# Antibody side chains against a DUF3553 protein

The starting design is an antibody Fv that sits across the strands and adjoining loops of its target, a DUF3553 domain-containing protein from Alphaproteobacteria. All structures and binding outcomes here are computed, not measured.

Target: MPQREFSSHFAPGDFVRHPERPEWGLGRIQSAHGARLTATFENAGKQSINAEAISLVRIEPPEAE

Starting design: VH: QVQLVESGGGVVQPGRSLRLSCAASGFTFSDYDMHWVRQAPGKGLEWVAVIYHGTNKKYSVDSVKGRFTISRDNSKNTLFLQMNSLRAEDTAVYYCAKFSIFPGEDSGLNVWGQGTTVTVSS VL: QSVLTQPPSVSAAPGQKVTISCSGSSSDIENNDNSWYQQLPGTAPKLLIYDDDKRPSGIPDRFSGSKSGTSTTLGITGLQTGDEADYYCGTNLLIKARVVFGGGTKLTVL

In silico complex, binder last:
Amino acid sequence: MPQREFSSHFAPGDFVRHPERPEWGLGRIQSAHGARLTATFENAGKQSINAEAISLVRIEPPEAE
Amino acid sequence: QVQLVESGGGVVQPGRSLRLSCAASGFTFSDYDMHWVRQAPGKGLEWVAVIYHGTNKKYSVDSVKGRFTISRDNSKNTLFLQMNSLRAEDTAVYYCAKFSIFPGEDSGLNVWGQGTTVTVSS
Amino acid sequence: QSVLTQPPSVSAAPGQKVTISCSGSSSDIENNDNSWYQQLPGTAPKLLIYDDDKRPSGIPDRFSGSKSGTSTTLGITGLQTGDEADYYCGTNLLIKARVVFGGGTKLTVL
């Protein structure tokens, strides 16, 4: 199925970091609707991100501790 | 009709192994993180393990690391828990549960099976 | 292993209101979505409250959830004898890929 409705190229479940907020720690995408992303960050809770203003960095899921 | 059904419990001696299964139906199994949660007799709920959707990454509580392995077969809509080197303190009802991260759904452990009982006794 | 703090028991008469508290660290409670689970005697747990204050379909509105700081609260009004159960708070640690439960609260309806 084409993904032409997504502008951010993220999917729920993706692990991310905020490039300008390293203190937020790891995040996980919960929703992506156009440029509006919702992600929960380990040190900053649930955040709404404008993907047109901030390019979150996709990362691999962390290794088990 | 979202449903989870556990099986494979039983009575075993310490040091033995059991393999639990959880058959899923009524939802797209491969889209969801899946968990095992246990409850010792008369005690509260204890999270045991998770396997992520999409990547097969898995995590478990420290007390079972190296002994228990969670796995899934998406083609058969089945979750597994391989339990090796069983101890008396592993005695519990074991539940499988579906986890949703989606804000448009009931997020969290939103569907539970009925549980399967594991008794580790000499 | 981390455990959220709940009172071990609460009780009230039919028709009355109770609240059940749940507290933990900021990293467990404040920064994550919180849930409540009901476990009727002899049955599996059932999701009762999600996203701090939302109800799944089929859960009556006399069940409510709230969060303030590092504490969450389950509220039950119009108590019925069928509400007698164990209640667990839970926190979804999405990044650590686990759920942290409270120790549970036994509700007795007298």
């Amino acid at each position: 199925m084409p993904q032409r409705e997504f502008s951010s190229h993220f999917a729920p479940g993706d692990f991310v970091r905020h490039p300008e907020r390293p203190e937020w720690g790891l995040g996980r995408i919960q929703s992506a609707h156009g440029a509006r992303l919702t992600a929960t960050f380990e040190n900053a809770g649930k955040q709404s991100i404008n993907a047109e203003a901030i390019s979150l960095v996709r990362i691999e899921p962390p290794e088990a501790e | 009709q979202v449903q989870l059904v556990e099986s494979g419990g039983g009575v075993v001696q310490p040091g033995r192994s059991l393999r639990l299964s959880c058959a899923a139906s009524g939802f797209t199994f491969s889209d969801y993180d899946m968990h095992w949660v246990r409850q010792a007799p008369g005690k509260g709920l204890e999270w045991v393990a998770v396997i992520y959707h999409g990547t097969n990454k898995k995590y478990s509580v420290d007390s079972v690391k190296g002994r228990f392995t969670i796995s899934r077969d998406n083609s058969k809509n089945t979750l597994f828990l391989q339990m090796n080197s069983l101890r008396a303190e592993d005695t519990a009802v074991y539940y499988c549960a579906k986890f949703s991260i989606f804000p448009g759904e009931d997020s969290g452990l939103n569907v539970w099976g009925q549980g399967t009982t594991v008794t580790v006794s000499s | 292993q981390s455990v959220l703090t709940q009172p071990p028991s609460v009780s009230a008469a039919p028709g009355q209101k109770v609240t059940i508290s749940c507290s933990g660290s900021s990293s467990d409670i404040e920064n994550n979505d919180n849930s409540w689970y009901q476990q009727l005697p002899g049955t599996a747990p059932k999701l009762l409250i999600y996203d701090d204050d939302k109800r799944p379909s089929g859960i009556p509105d006399r069940f409510s959830g709230s969060k303030s700081g590092t504490s969450t609260t389950l509220g039950i009004t119009g108590l019925q004898t069928g509400d007698e159960a164990d209640y667990y708070c839970g926190t979804n640690l999405l990044i650590k890929a686990r759920v942290v439960f409270g120790g549970g609260t036994k509700l007795t309806v007298l």

Numbering is sequential along each chain. Binder residues carry VH or VL, and unprefixed residues belong to the target.

VH D33 forms a salt bridge with R28, and VL D33 forms another with K46. VL L94 and VL I95 cover the stretch from L26 to Q30. The third VH binding loop meets P12, Q30 and S31, while the second lies against F15 and the target's C-terminal tail.

## VH H53W

Problem: If the VH H53W variant were made, would it lose grip on the target?

Solution: No, its predicted grip stays about the same. VH H53 only grazes P12, G13 and R28, and tryptophan grazes P12 alone. The larger ring finds no extra surface to cover, so the starting design remains the working design.

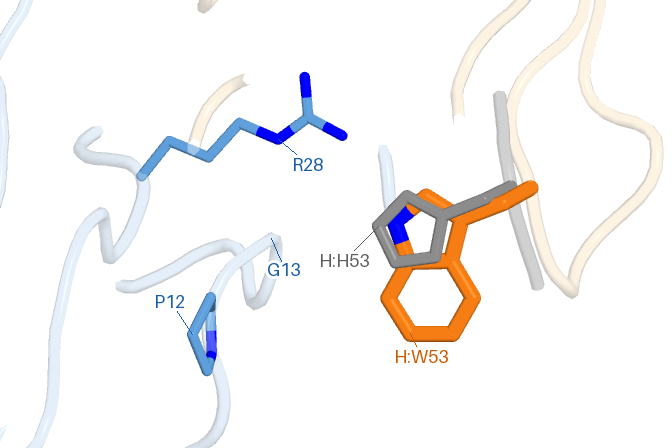
VH H53W near P12, G13 and R28, with the old side chain gray, the new one orange and target residues blue. Dashes in these pictures mark polar contacts in a single prediction; the text goes by what most predictions agree on, which may be fewer bonds.

## VL I95T

Problem: If we make VL I95T, do we lose affinity?

Solution: No, we gain predicted affinity. Isoleucine in the third VL loop rests against L26, G27, R28 and E42, whereas threonine keeps only L26 and G27. Meanwhile, R28 gains packing from VH I101 and a hydrogen bond from the VL L94 backbone. The smaller, more polar side chain may let these neighbors settle around the arginine. The change enters the working design.

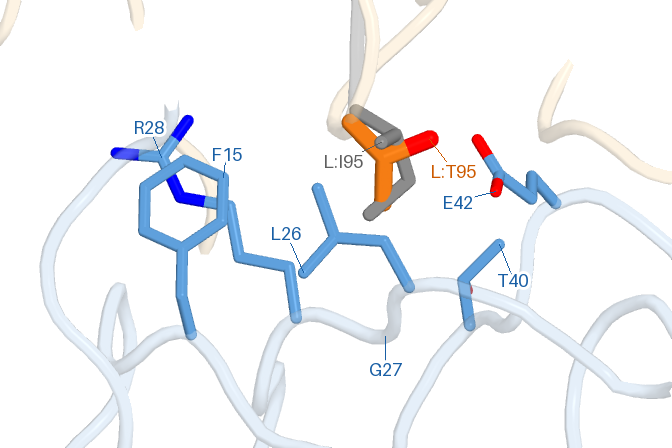
VL I95T with F15, L26, G27, R28, T40 and E42.

## VH Y59F

Problem: Is the VH Y59F variant worse at binding the target than the working design?

Solution: No, it is predicted to be roughly equivalent. Tyrosine in the second VH loop hydrogen-bonds to the P62 backbone and touches A64. Phenylalanine lacks the hydroxyl for that bond but lies along P62, E63 and A64, which may compensate. Tyrosine stays.

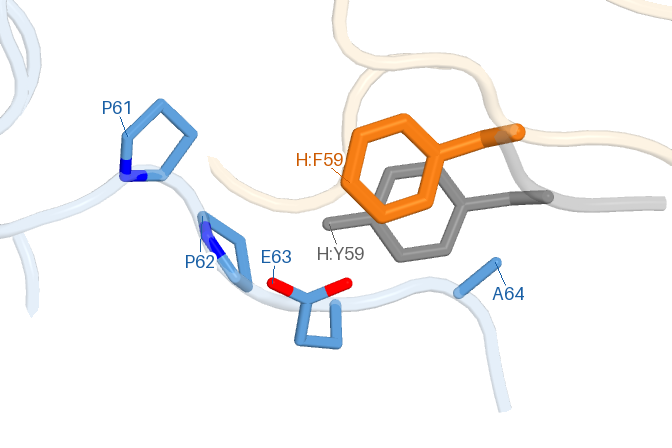
VH Y59F beside the tail from P61 to A64.

## VH K57Y

Problem: Does the VH K57Y variant lose affinity for the target?

Solution: No, modelled affinity is essentially preserved. Lysine contacts P61 and forms a salt bridge with E63. Tyrosine gives up the charge pair and spreads over P61, P62 and E63, while framework residue VH K65 meets E65. The exchange appears even and is not carried forward.

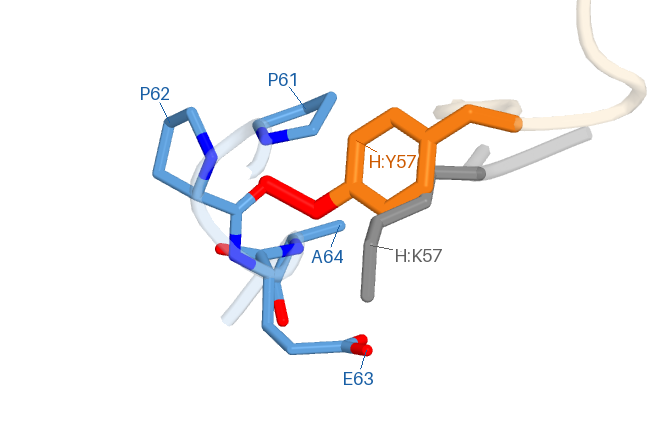
VH K57Y with P61, P62, E63 and A64.

## VH K58Y

Problem: Would a design with VH K58Y lose grip on the target?

Solution: No, its computed grip is about the same. Lysine only skims A64 and E65, while tyrosine rests on E65 and hydrogen-bonds to it, including backbone to backbone. Some packing also appears elsewhere. However, the VH K57 salt bridge to E63 and the VL L94 backbone bond to R28 disappear, plausibly cancelling the gains. Lysine stays.

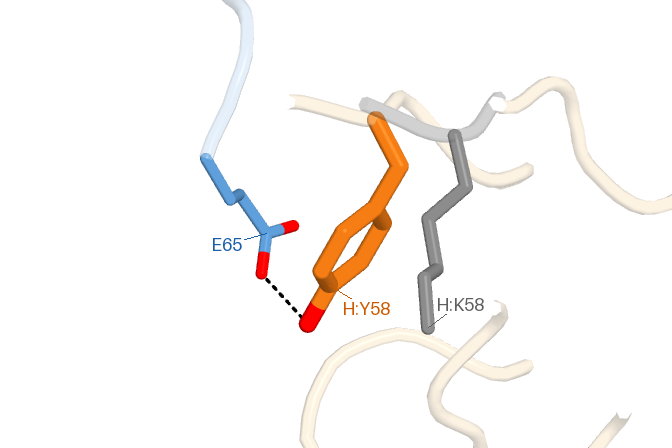
VH K58Y beside E65.

## VH Y52H and VL L94G/K96E

Problem: If we make VH Y52H and VL L94G/K96E, do we lose affinity?

Solution: Yes, predicted affinity falls sharply. In the working design, VH Y52 covers F15, R28 and P61, VL L94 lies against R28 and Q30, and VL K96 just reaches E42. The variant cannot be placed reliably, so its contacts are unknown. Histidine and glycine offer less packing surface, and glutamate could repel E42, but no single change can be blamed. None is kept.

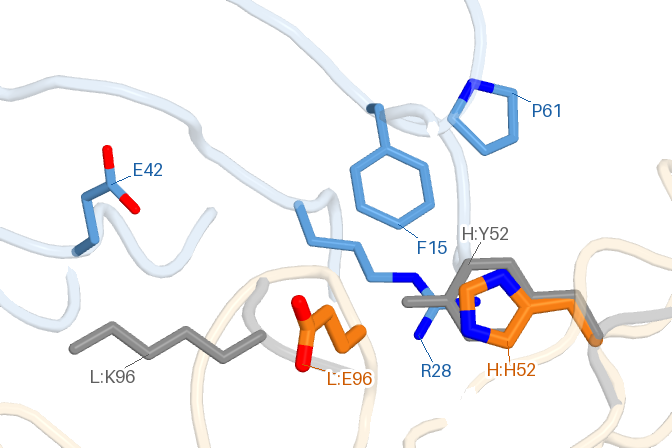
VH Y52H and VL K96E laid onto the working design's pose, with F15, R28, E42 and P61.

## VL D33R

Problem: Is the VL D33R variant a worse binder than the working design?

Solution: Yes, it is predicted to be far worse. Aspartate in the first VL loop hydrogen-bonds to Q30 and pairs with K46. No dependable pose emerges with arginine. A likely reason is that it removes the salt bridge and brings a long, positive side chain toward a positive lysine. Aspartate stays.

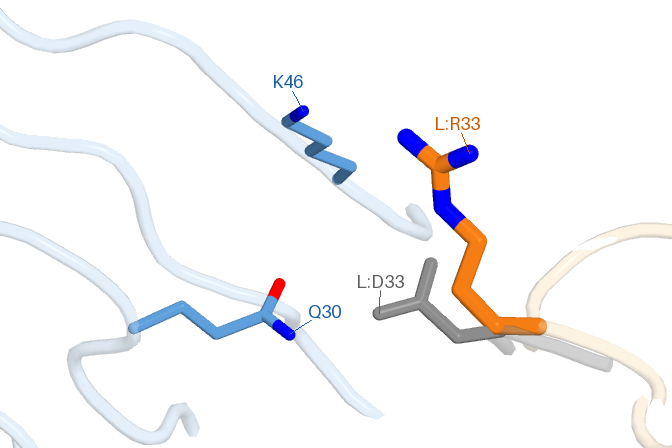
VL D33R with Q30 and K46.

## VL L94E

Problem: Does the VL L94E variant lose affinity for the target?

Solution: Yes, much of the predicted affinity is lost. Leucine nestles against R28 and Q30 while its backbone bonds to R28. Glutamate might seem a natural partner for arginine, yet the variant has no trustworthy pose. The site probably favors nonpolar packing, since shielding a charge from water is costly. Leucine stays.

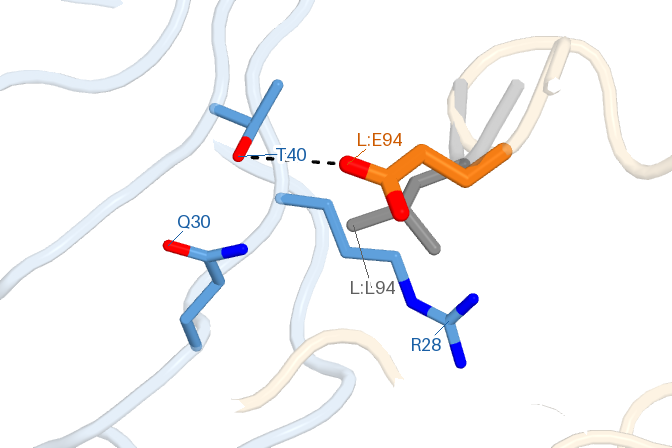
VL L94E with R28, Q30 and T40.

## VH K57M

Problem: If the VH K57M variant were made, would its grip loosen?

Solution: No, its expected grip hardly moves. Methionine retains lysine's contact with P61 and adds A64, but cannot form the salt bridge to E63. VH K65 again meets E65. Together with the tyrosine design, this suggests that the charge at VH 57 is dispensable. The working design is unchanged.

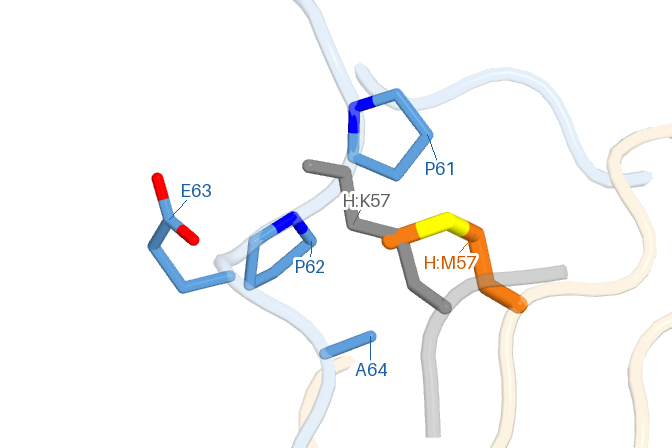
VH K57M alongside P61 through A64.

## VL L94K

Problem: If we make VL L94K, do we lose affinity?

Solution: Yes, computed affinity falls steeply. Lysine replaces the leucine that fits against R28 and Q30, and the binder's placement becomes uncertain. Repulsion from R28 could contribute, but glutamate also fares badly here, so the loss of a suitable uncharged side chain better explains both outcomes. The change is dropped.

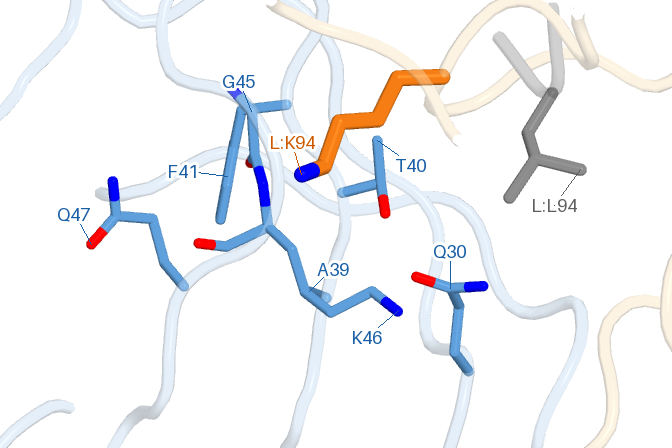
VL L94K laid onto the working design's pose, near Q30, T40, F41 and K46.

## VH F102N

Problem: Is the VH F102N variant worse at binding the target than the working design?

Solution: No, it is predicted to be far better. Phenylalanine in the third VH loop leans on P12, whereas asparagine only brushes Q30 and S31. Elsewhere, VL D51 gains a salt bridge with K46, VH K57 bonds to the P61 backbone and VH K65 meets E65, although VH P103 leaves S31.

Asparagine's own contacts do not explain so large a gain. Removing the ring may let the whole Fv seat more comfortably. The change joins VL I95T in the working design.

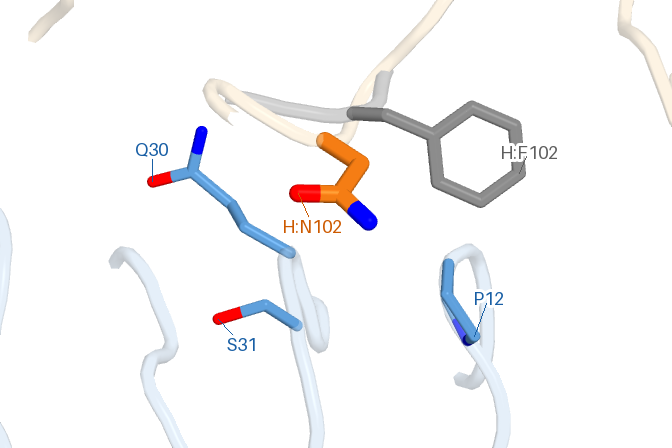
VH F102N with P12, Q30 and S31.

## VH Y52L/Y59M and VL D33E

Problem: Does the variant with VH Y52L/Y59M and VL D33E lose affinity?

Solution: No, it gains modelled affinity. VH L52 preserves tyrosine's packing against F15 and P61. VH M59 still touches E63 but gives up A64, E65 and the bond to P62. VL E33 keeps the Q30 hydrogen bond and K46 salt bridge, and its longer side chain also lies against K46.

Elsewhere, VL N31 gains contact with N43, while VH K57 and VH K65 lose polar links to the tail. A closer fit around K46 may outweigh those losses, though the changes are not tested separately. All three enter the working design.

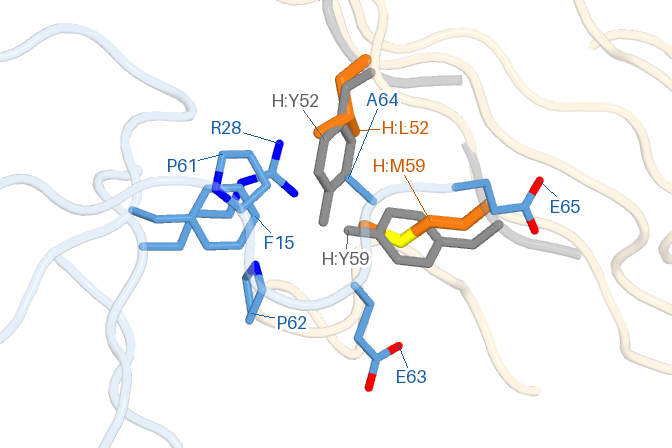
VH Y52L/Y59M with F15, R28 and the tail from P61 to E65.

## VH I101Y/P103K and VL A97D

Problem: Would a design with VH I101Y/P103K and VL A97D lose grip on the target?

Solution: Yes, its predicted grip loosens. VH I101 contacts P12, R28 and Q30, and its backbone bonds to Q30. Tyrosine instead covers P12 and G13 and bonds to R28. From previously marginal positions, VH K103 reaches P12 and VL D97 forms a salt bridge with R28.

The pose shifts, giving VL N31 new hydrogen bonds but separating VH D33 from R28 and VH L52 from P61. The new contacts seem to displace more useful ones, and none of the changes is kept.

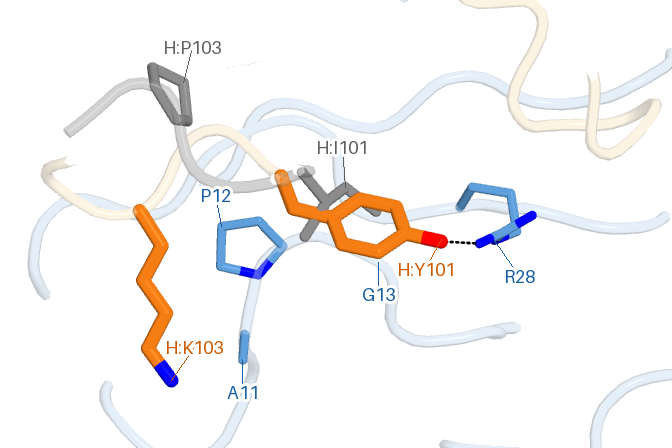
VH I101Y/P103K with A11, P12, G13 and R28, the old binder laid onto the new pose.

## VH I101G and VL N31L/L94Y

Problem: If we make VH I101G and VL N31L/L94Y, do we lose affinity?

Solution: Yes, expected affinity falls. VH G101 keeps the backbone bond to Q30 but has no side chain to cover P12, R28 and Q30. VL L31 touches N43 and G45, forfeiting asparagine's bond to the E42 backbone. VL Y94 holds R28 and Q30 and trades T40 for packing and a hydrogen bond at I29. The VL D51 salt bridge to K46 also goes.

Lost packing and polar contacts probably outweigh the additions, though each change's share is unknown. The working design stands.

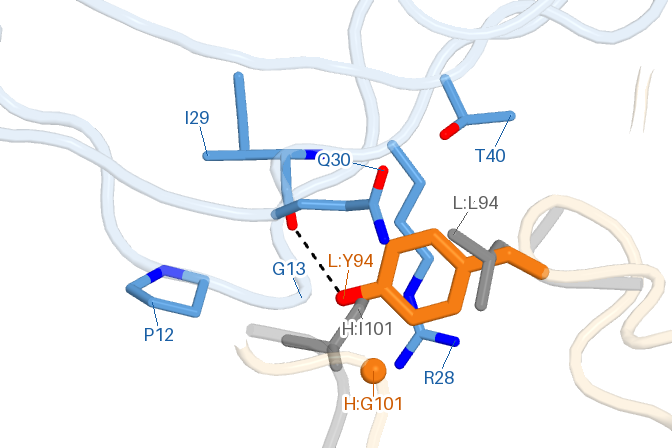
VL L94Y and VH I101G with P12, G13, R28, I29, Q30 and T40.

## VH L52V/M59H/N102Y

Problem: Is the VH L52V/M59H/N102Y variant a worse binder than the working design?

Solution: Yes, it is computed to be worse. The shorter VH V52 loses F15 and P61 and scarcely reaches R28. VH H59 contacts A64 in place of E63, and VH Y102 puts a ring back on P12 while VH I101 loses its contact there. This agrees with the earlier benefit of removing phenylalanine, but valine's short reach could matter as much. The changes are set aside.

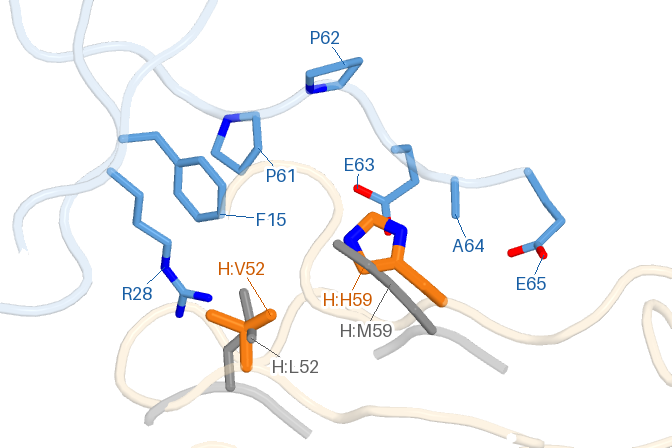
VH L52V/M59H with F15, R28 and P61 through E65.

## VH I101V

Problem: Does the VH I101V variant lose affinity for the target?

Solution: No, predicted affinity is about the same. Valine retains isoleucine's packing against P12, R28 and Q30 and the backbone bond to Q30, and it adds G13. Small packing gains and losses occur elsewhere. Either branched, nonpolar side chain seems adequate, and isoleucine stays.

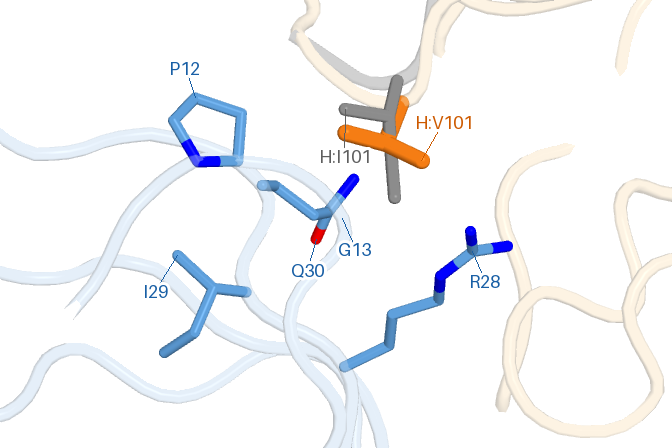
VH I101V with P12, G13, R28, I29 and Q30.

## What does this target want from a binder?

The best design of the series carries VH Y52L/Y59M/F102N and VL D33E/I95T. It is predicted to bind far better than the start, with a confidently modelled interface.

Final design: VH: QVQLVESGGGVVQPGRSLRLSCAASGFTFSDYDMHWVRQAPGKGLEWVAVILHGTNKKMSVDSVKGRFTISRDNSKNTLFLQMNSLRAEDTAVYYCAKFSINPGEDSGLNVWGQGTTVTVSS VL: QSVLTQPPSVSAAPGQKVTISCSGSSSDIENNENSWYQQLPGTAPKLLIYDDDKRPSGIPDRFSGSKSGTSTTLGITGLQTGDEADYYCGTNLLTKARVVFGGGTKLTVL

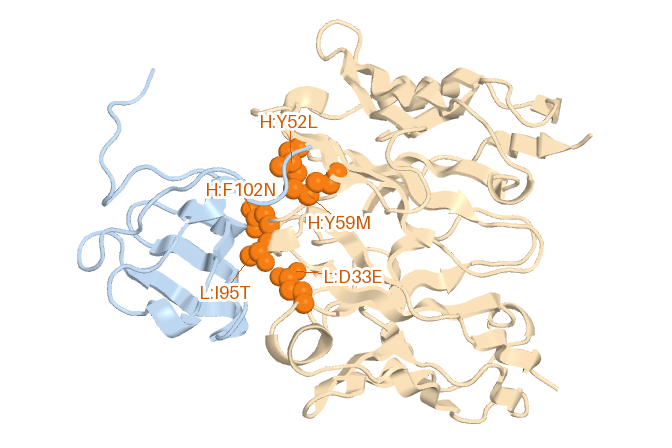
The whole final complex, with the target pale blue, the binder pale orange and side chains that differ from the start as orange spheres.

The predictions favor an interface centered on R28, Q30 and K46. Acidic side chains meet the positive charges, with VH D33 at R28 and both VL E33 and VL D51 at K46. Nonpolar packing comes from leucine at VL 94, isoleucine or valine at VH 101, and a side chain at VH 52 long enough to reach F15 and P61.

Smaller polar residues are favored at VL 95 and especially VH 102, where threonine and asparagine touch less of the target themselves but appear to help other residues engage. VH 57 to 59, facing the tail, tolerate varied chemistry, and extra contacts there bring little predicted benefit.

The predictions argue against either charge at VL 94 and a positive charge at VL 33. They also disfavor an aromatic ring at VH 102 and, less certainly because the changes come in groups, glycine or tyrosine at VH 101 and valine at VH 52.